# Mutating a nanobody against a cyanobacterial TIGR02588 family protein

The starting design is a 121-residue nanobody, modelled with its CDR3 loop lying along the strands of its target, a TIGR02588 family protein from Cyanophyceae.

Target: MAALILLGLVGLIFFDWQTNQNRPPAFAVAVSEAVRVTDGRYYVPFAITNTGGRIARMVQVTAELDIAGVDEETGEQQIDFLSGHETKAGSFVFTHDPQVGDLVVRVASYRLP

Starting design: QVQLQESGGGLVQAGGSLRLSCAASRSDFGTSVVNWYRQPPGMQRELVATITSSGGTKYADSVKGRFTISRDRARNTVYLQMNSLKPEDTGVYYCNALLQSPDGSVVRIYWGQGTQVTVSS

Predicted complex (target, then binder):
Amino acid sequence: MAALILLGLVGLIFFDWQTNQNRPPAFAVAVSEAVRVTDGRYYVPFAITNTGGRIARMVQVTAELDIAGVDEETGEQQIDFLSGHETKAGSFVFTHDPQVGDLVVRVASYRLP
Amino acid sequence: QVQLQESGGGLVQAGGSLRLSCAASRSDFGTSVVNWYRQPPGMQRELVATITSSGGTKYADSVKGRFTISRDRARNTVYLQMNSLKPEDTGVYYCNALLQSPDGSVVRIYWGQGTQVTVSS
């Protein structure tokens, strides 16, 4: 009785763990810190998390800044690989204050190994 | 659709106080970066105060010591307490926030509609 219950619990835990490892990559992007201003440049720190189980490669993160009367500014960062549940950080640099305009930060693409 | 709503503006005498509120229905507002800006008559918007996800704060030099930004996570609201108000503080006050899309893959700035603050001498 007790041994069969224990084996069943271990089997359920292993099945759940293996199912989670096979989830395709999914991403959460966050901007959690204030914009830094240094030498007339605006630095927007970001963090990206792979909320899936499978590793992603060549993760492209882009930023687009639109301020009325100013040409659009864009930025691109590549994360070479991002393991399941891993978080990495980066920053985008702008010449205008991104928080007075329309700022969008997104994951544009990724590849599997 | 995300909407930020400012409130608490009004007419006040110099030396007086007001508390502005910025609220949203989104649960991620409680952990987002929120800014207060103001736009004086005939001038560009200027940053007044920032509160970060961890609760860190930053202020414009012109308001340091007089203004305090704070967050009530339970009410999903950010406040700007404005003390010792001056006629120079007159303007439309806006909040904005950096919020995630539902799937988390995009972060975008959202703006409120603004609330008028008028400080008479």

Numbering runs sequentially along each chain, not by an antibody scheme. Binder Gly104, Ser105, Val107 and Ile109 form backbone hydrogen bonds with target Val29, Val107, Val105 and Leu103, respectively. CDR1 and CDR2 touch the target loop around Glu33, while framework Tyr37 and Trp111 rest against target Gln99 and Val100.

Every structure and binding outcome here comes from computational prediction, not measurement. Each mutant is compared with the parent sequence, the best design so far.

## G56I

Problem: Does binding to the target get worse or better with G56I?

Solution: Most likely neither. Neither glycine nor isoleucine makes a lasting target contact at this CDR2 position, which probably explains the predicted tie. The parent sequence stays.

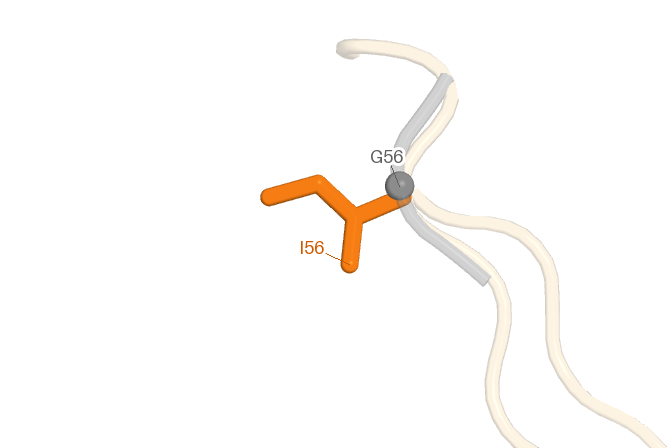
G56I, with the old residue gray and the new orange; target residues, blue in other close-ups, are too distant to appear. The close-ups each come from a single predicted structure, whose polar contacts are dashed; some don't hold up in repeat predictions, and the text doesn't count them.

## Y110L

Problem: Is Y110L neutral as far as binding goes?

Solution: No, it is predicted to be beneficial. The CDR3 tyrosine has no stable partner, whereas leucine lies against target Asp102. The pose also shifts: binder Val33 leaves target Ser32 and Glu33, binder Asn35 switches its hydrogen bond from target Gln99 to Glu33, and binder Tyr37 and Arg45 gain bonds to Glu33 and Gln99, respectively. The smaller side chain may permit this new seating. Y110L is carried forward.

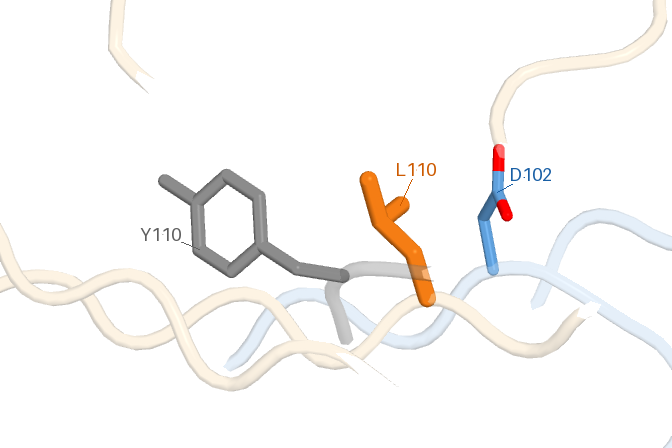
Y110L beside target Asp102.

## N96S and L98V

Problem: Do N96S and L98V together hurt binding?

Solution: No, they are predicted to help. Both CDR3 positions keep their roles at target Glu33, with 96 hydrogen-bonding and 98 packing. Binder Ile109 now reaches Glu33 too, and binder Arg108 trades proximity to the positive target Arg106 for a salt bridge with target Asp102. Shorter side chains may allow a closer fit, though neither mutation can be credited alone. Both join the parent sequence.

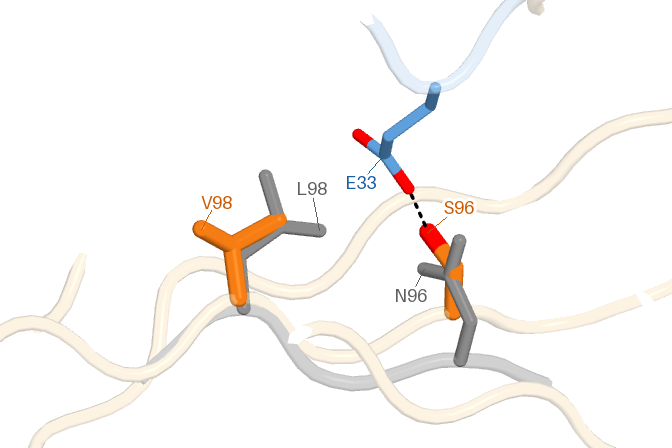
N96S and L98V around target Glu33.

## I109R and L110P

Problem: Is binding worse or better with I109R and L110P?

Solution: Far worse, the prediction says. Arginine keeps the backbone bond to target Leu103 and adds a bond to the backbone of target Ser32, but gives up isoleucine's contact with target Val31. Proline only grazes target Asp102, and binder Ser96 and Val98 lose Glu33. Either a charge at a hydrophobic site or a constrained backbone could be responsible. The pair is dropped.

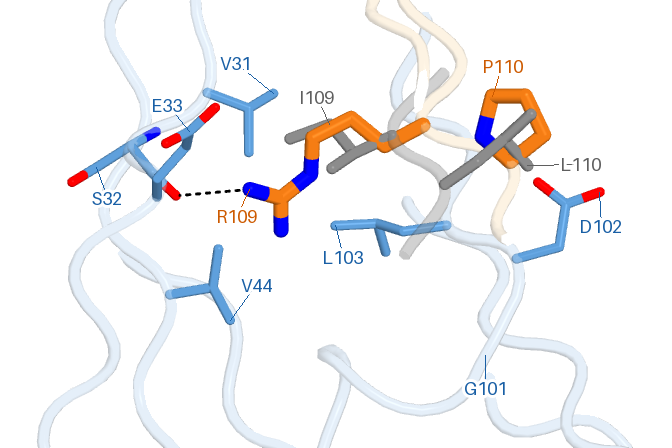
I109R and L110P with target residues including Val31, Ser32, Glu33, Asp102 and Leu103.

## S105A

Problem: Is S105A a neutral mutation?

Solution: Yes, it is computed to be neutral. This CDR3 position loses its packing against target Val107 but retains backbone bonds to target Phe27 and Val107, so the hydroxyl seems dispensable. The parent sequence keeps serine.

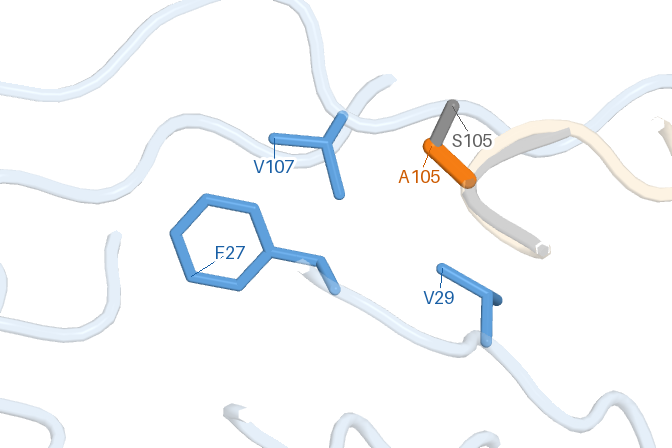
S105A near target Phe27, Val29 and Val107.

## V98D and V106T

Problem: Do V98D and V106T hurt binding?

Solution: Yes, predicted binding suffers greatly. The parent's CDR3 valines touch target Glu33 and Arg106, respectively, but the mutant cannot be placed reliably, leaving no contacts to interpret. Repulsion between the new aspartate and Glu33 is one possibility. Neither mutation is kept.

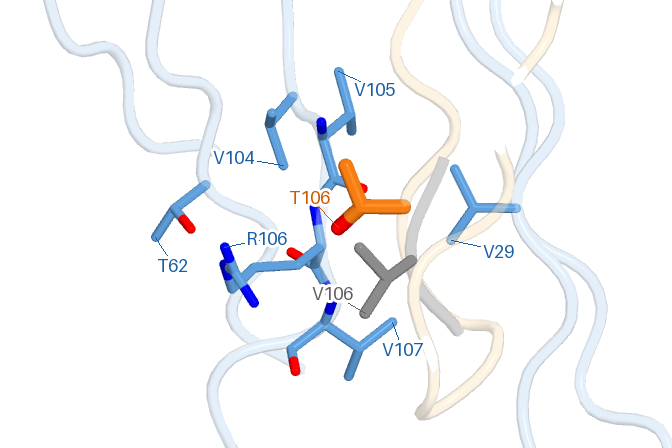
V106T, with the mutant overlaid on the parent's pose, near target Val104, Val105, Arg106 and Val107.

## V98T

Problem: Does binding get worse or better with V98T?

Solution: Neither, by prediction. Threonine is close to valine in shape and replaces packing against target Glu33 with a hydrogen bond, apparently an even exchange. Valine stays.

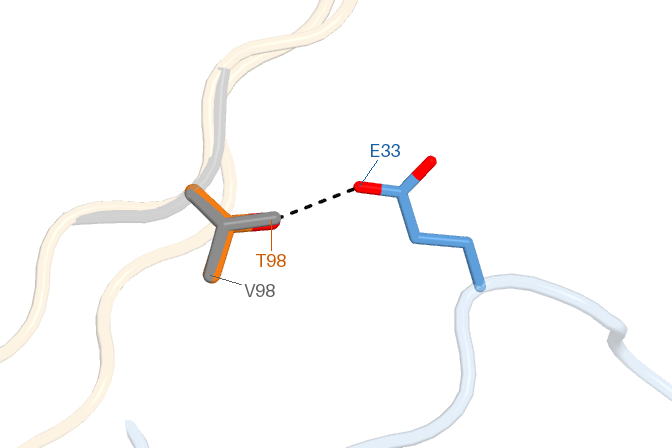
V98T next to target Glu33.

## S96P

Problem: Is S96P neutral for binding?

Solution: No, it is expected to be detrimental. Serine donates a hydrogen bond to target Glu33, whereas proline has no donor and hardly reaches it. That loss plausibly explains the decline, and serine is retained.

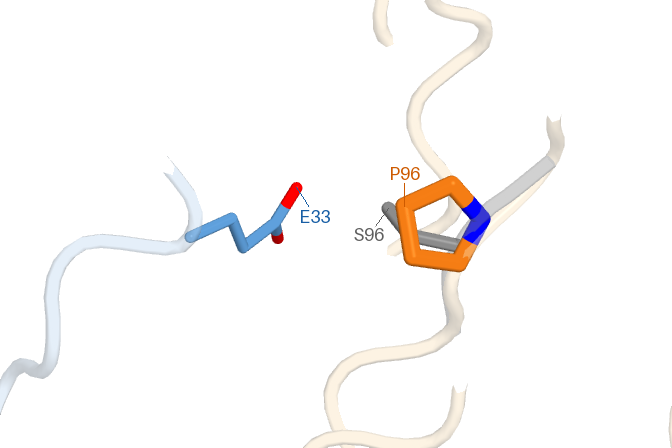
S96P beside target Glu33.

## S96D

Problem: Does S96D hurt binding?

Solution: Yes, it weakens predicted binding. Aspartate replaces the hydrogen bond with a negative charge against target Glu33. Repulsion probably outweighs the new contacts of binder Trp111 with target Pro98 and Leu103. The mutant is set aside.

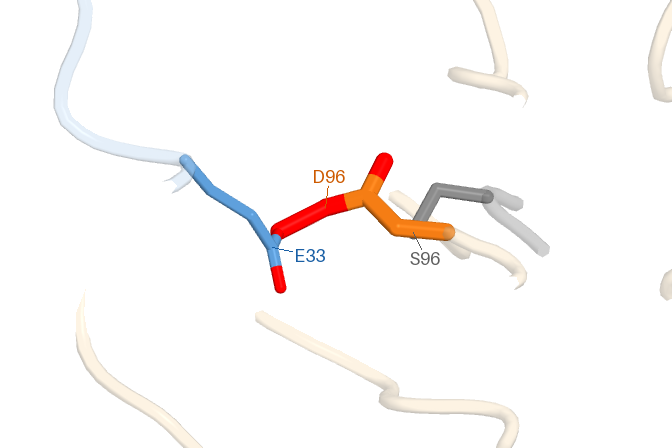
S96D with target Glu33.

## G104D and I109Y

Problem: Is binding worse or better with G104D and I109Y?

Solution: Much worse, as modelled. In the parent sequence, both positions pair with the target backbone, and Ile109 also sits against target Val31 and Glu33. The mutant has no dependable placement, so crowding by the larger side chains is only a guess. Both mutations are discarded.

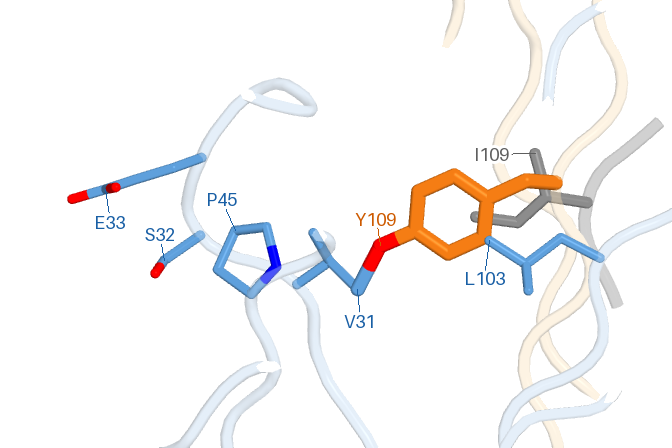
I109Y among target Val31, Ser32, Glu33, Pro45 and Leu103.

## S96L

Problem: Is S96L a neutral change?

Solution: No, it is predicted to be highly detrimental. Leucine touches target Glu33 but cannot replace serine's hydrogen bond, and binder Ile109 loses its Glu33 contact. Together with proline and aspartate, this suggests that position 96 needs a small, uncharged donor. Serine stays.

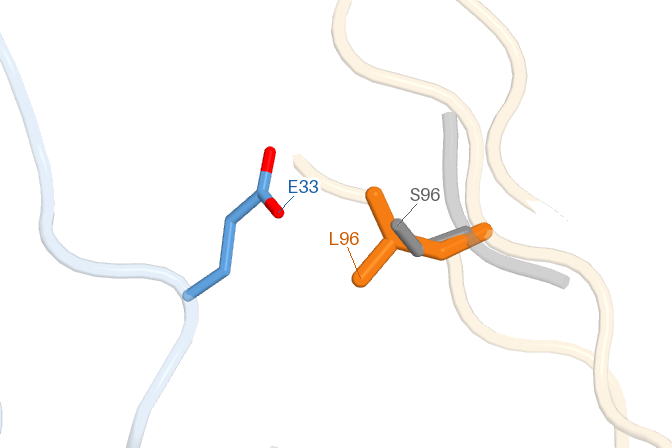
S96L next to target Glu33.

## R108K

Problem: Does R108K hurt binding?

Solution: No, computed binding is essentially unchanged. Lysine preserves this CDR3 position's packing against target Val104 but loses the contact and salt bridge with target Asp102, so that bridge seems to contribute little. Arginine remains in the parent sequence.

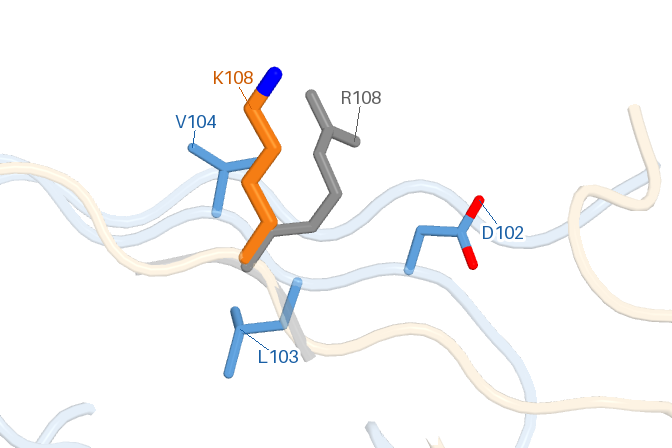
R108K alongside target Asp102, Leu103 and Val104.

## I109F

Problem: Does binding get worse or better with I109F?

Solution: Far worse, in the prediction. Phenylalanine keeps the backbone bond and the target Val31 contact, and adds packing with target Leu103 and Val105. However, it leaves target Glu33, which also loses its bond to binder Ser96 and its packing with binder Tyr37. The ring may be too bulky to fit without disturbing these neighbours. Isoleucine is retained.

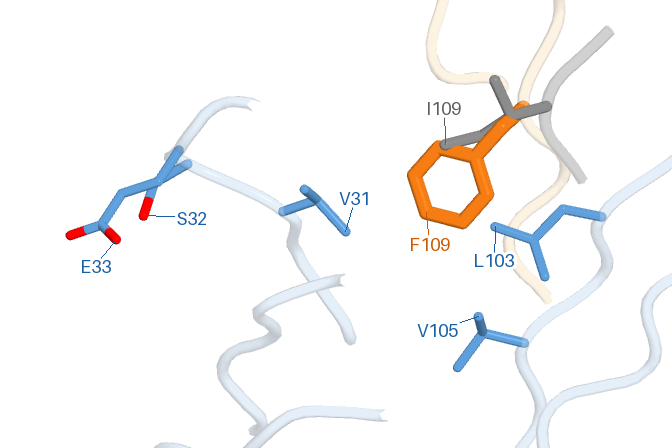
I109F among target Val31, Ser32, Glu33, Leu103 and Val105.

## V106N and R108E

Problem: Are V106N and R108E together neutral for binding?

Solution: No, they are expected to be very detrimental. Asparagine still touches target Arg106 and glutamate still touches target Val104, but the Asp102 salt bridge disappears, as does packing of binder Tyr37 and Trp111 against target Glu33. Since lysine manages without the bridge, the negative charge or the polar residue at 106 is a likelier cause. The pair is dropped.

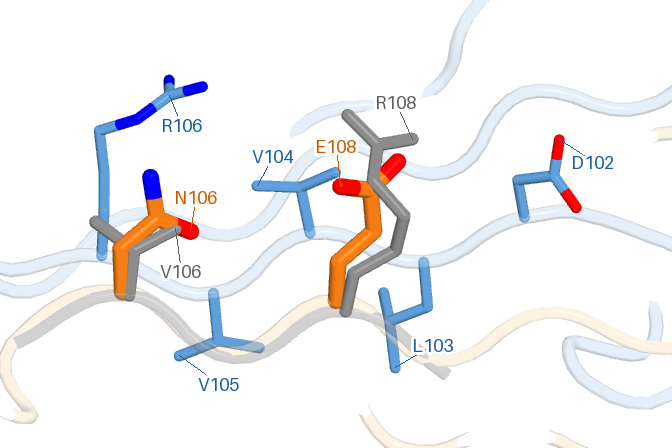
V106N and R108E along the target stretch from Asp102 to Arg106.

## V106Y

Problem: Does V106Y hurt binding?

Solution: Yes, it hurts modelled binding. Tyrosine keeps the contact with target Arg106 and adds target Val104, but binder Tyr37 loses its hydrogen bond to target Glu33, and binder Ser105 and Trp111 each lose a packing contact. Accommodating the ring may unsettle the wider interface. Valine stays.

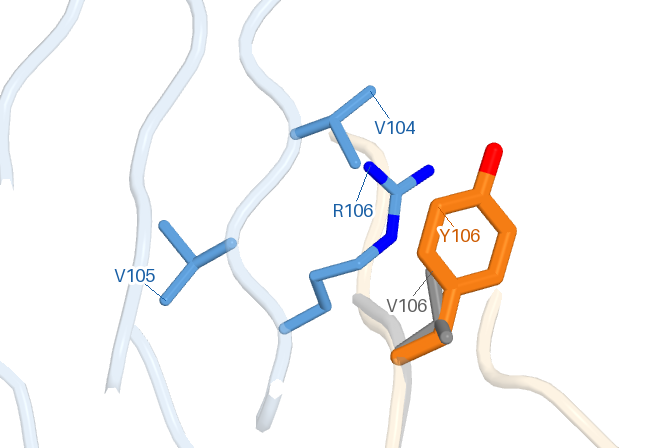
V106Y beside target Val104, Val105 and Arg106.

## Q100V and S105F

Problem: Is binding worse or better with Q100V and S105F?

Solution: It is predicted to be much worse. In CDR3, valine cannot make glutamine's hydrogen bond to the backbone of target Val29. Phenylalanine lies against target Phe27, Val107 and Tyr110, but loses the backbone bond to Phe27. The added packing apparently cannot replace these bonds, though the two effects are not separable. Neither mutation is kept.

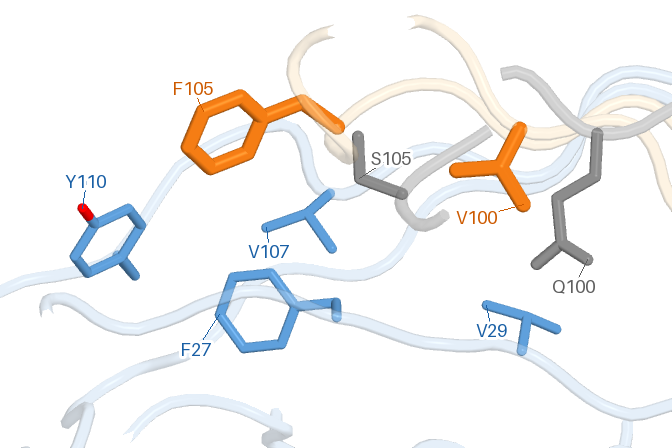
Q100V and S105F with target Phe27, Val29, Val107 and Tyr110.

## G104Y and S105H

Problem: Is the combination of G104Y and S105H neutral?

Solution: No, it is computed to be detrimental. Tyrosine keeps the backbone bond to target Val29 and adds contact with target Ala28. Histidine touches target Phe27 but loses the backbone bond to it, which may contribute to the pair's decline. The parent sequence stands.

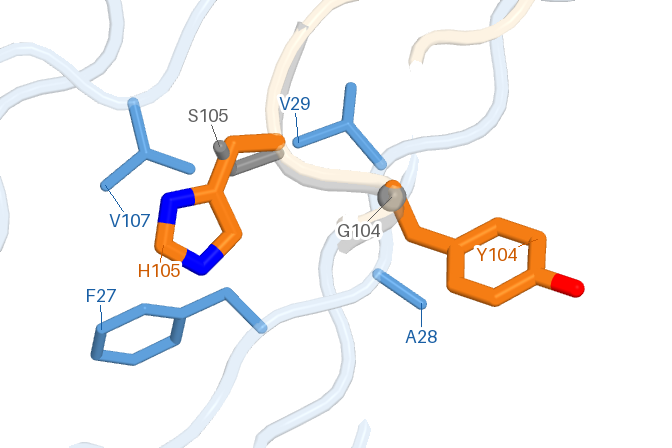
G104Y and S105H near target Phe27, Ala28, Val29 and Val107.

## R108H

Problem: Does R108H hurt binding?

Solution: No, predicted binding is about the same. Like lysine, histidine gives up target Asp102 and holds on to target Val104, again suggesting that the salt bridge is optional. Arginine stays.

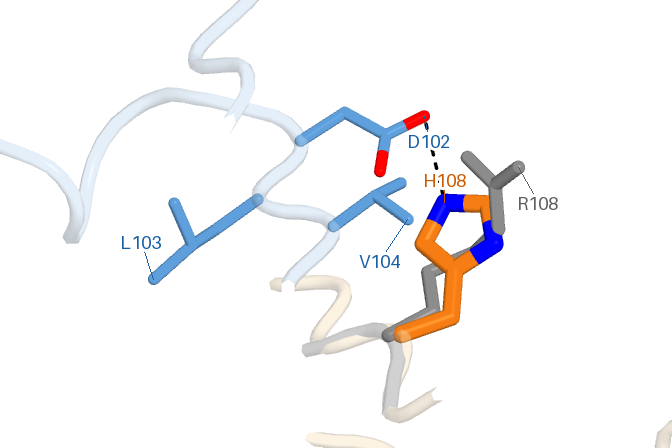
R108H alongside target Asp102, Leu103 and Val104.

## S105V

Problem: Does binding get worse or better with S105V?

Solution: Far worse, as computed. Valine retains its contacts with target Val107 but loses the backbone bond to target Phe27. Target Glu33 also loses its bond to binder Tyr37 and its contact with binder Trp111. Because alanine is tolerated, valine's branched bulk is the probable cause. The mutation is not kept.

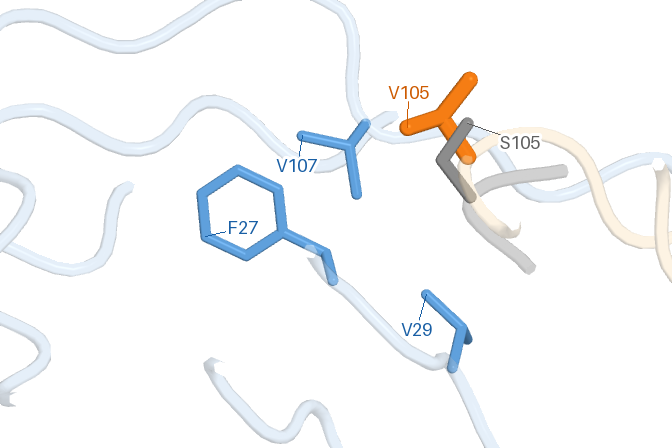
S105V near target Phe27, Val29 and Val107.

## The final design: N96S, L98V and Y110L

The best design overall carries N96S, L98V and Y110L. It is predicted to bind far better than the starting design, with moderate confidence in the modelled interface.

Final design: QVQLQESGGGLVQAGGSLRLSCAASRSDFGTSVVNWYRQPPGMQRELVATITSSGGTKYADSVKGRFTISRDRARNTVYLQMNSLKPEDTGVYYCSAVLQSPDGSVVRILWGQGTQVTVSS

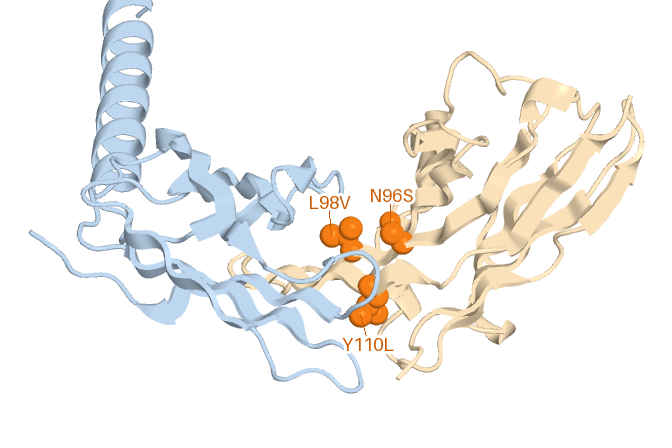
The final complex, with the target pale blue, the binder pale orange and the side chains that differ from the start as orange spheres.

## What this target wants from a binder

The predictions favor a CDR3 that pairs with the target's strands through the backbones of binder positions 104, 105, 107 and 109. Position 105 does best with serine or alanine, as every larger residue tried loses the bond to target Phe27. Binder Val107 and Ile109 supply compact hydrophobic packing against target Val31, valine is preferred to tyrosine at binder position 106, and leucine is preferred to tyrosine at 110.

They also favor surrounding target Glu33 with uncharged hydrogen-bond donors, here binder Asn35, Tyr37 and Ser96, with valine or threonine at 98. Binder position 108 accepts arginine, lysine or histidine, all resting against target Val104.

The predictions disfavor aspartate, proline or leucine at binder position 96, and aromatic rings at 106 or 109, even where these add contacts. Acidic residues at binder positions 98, 104 and 108 are also suspect, although that evidence comes only from double mutants.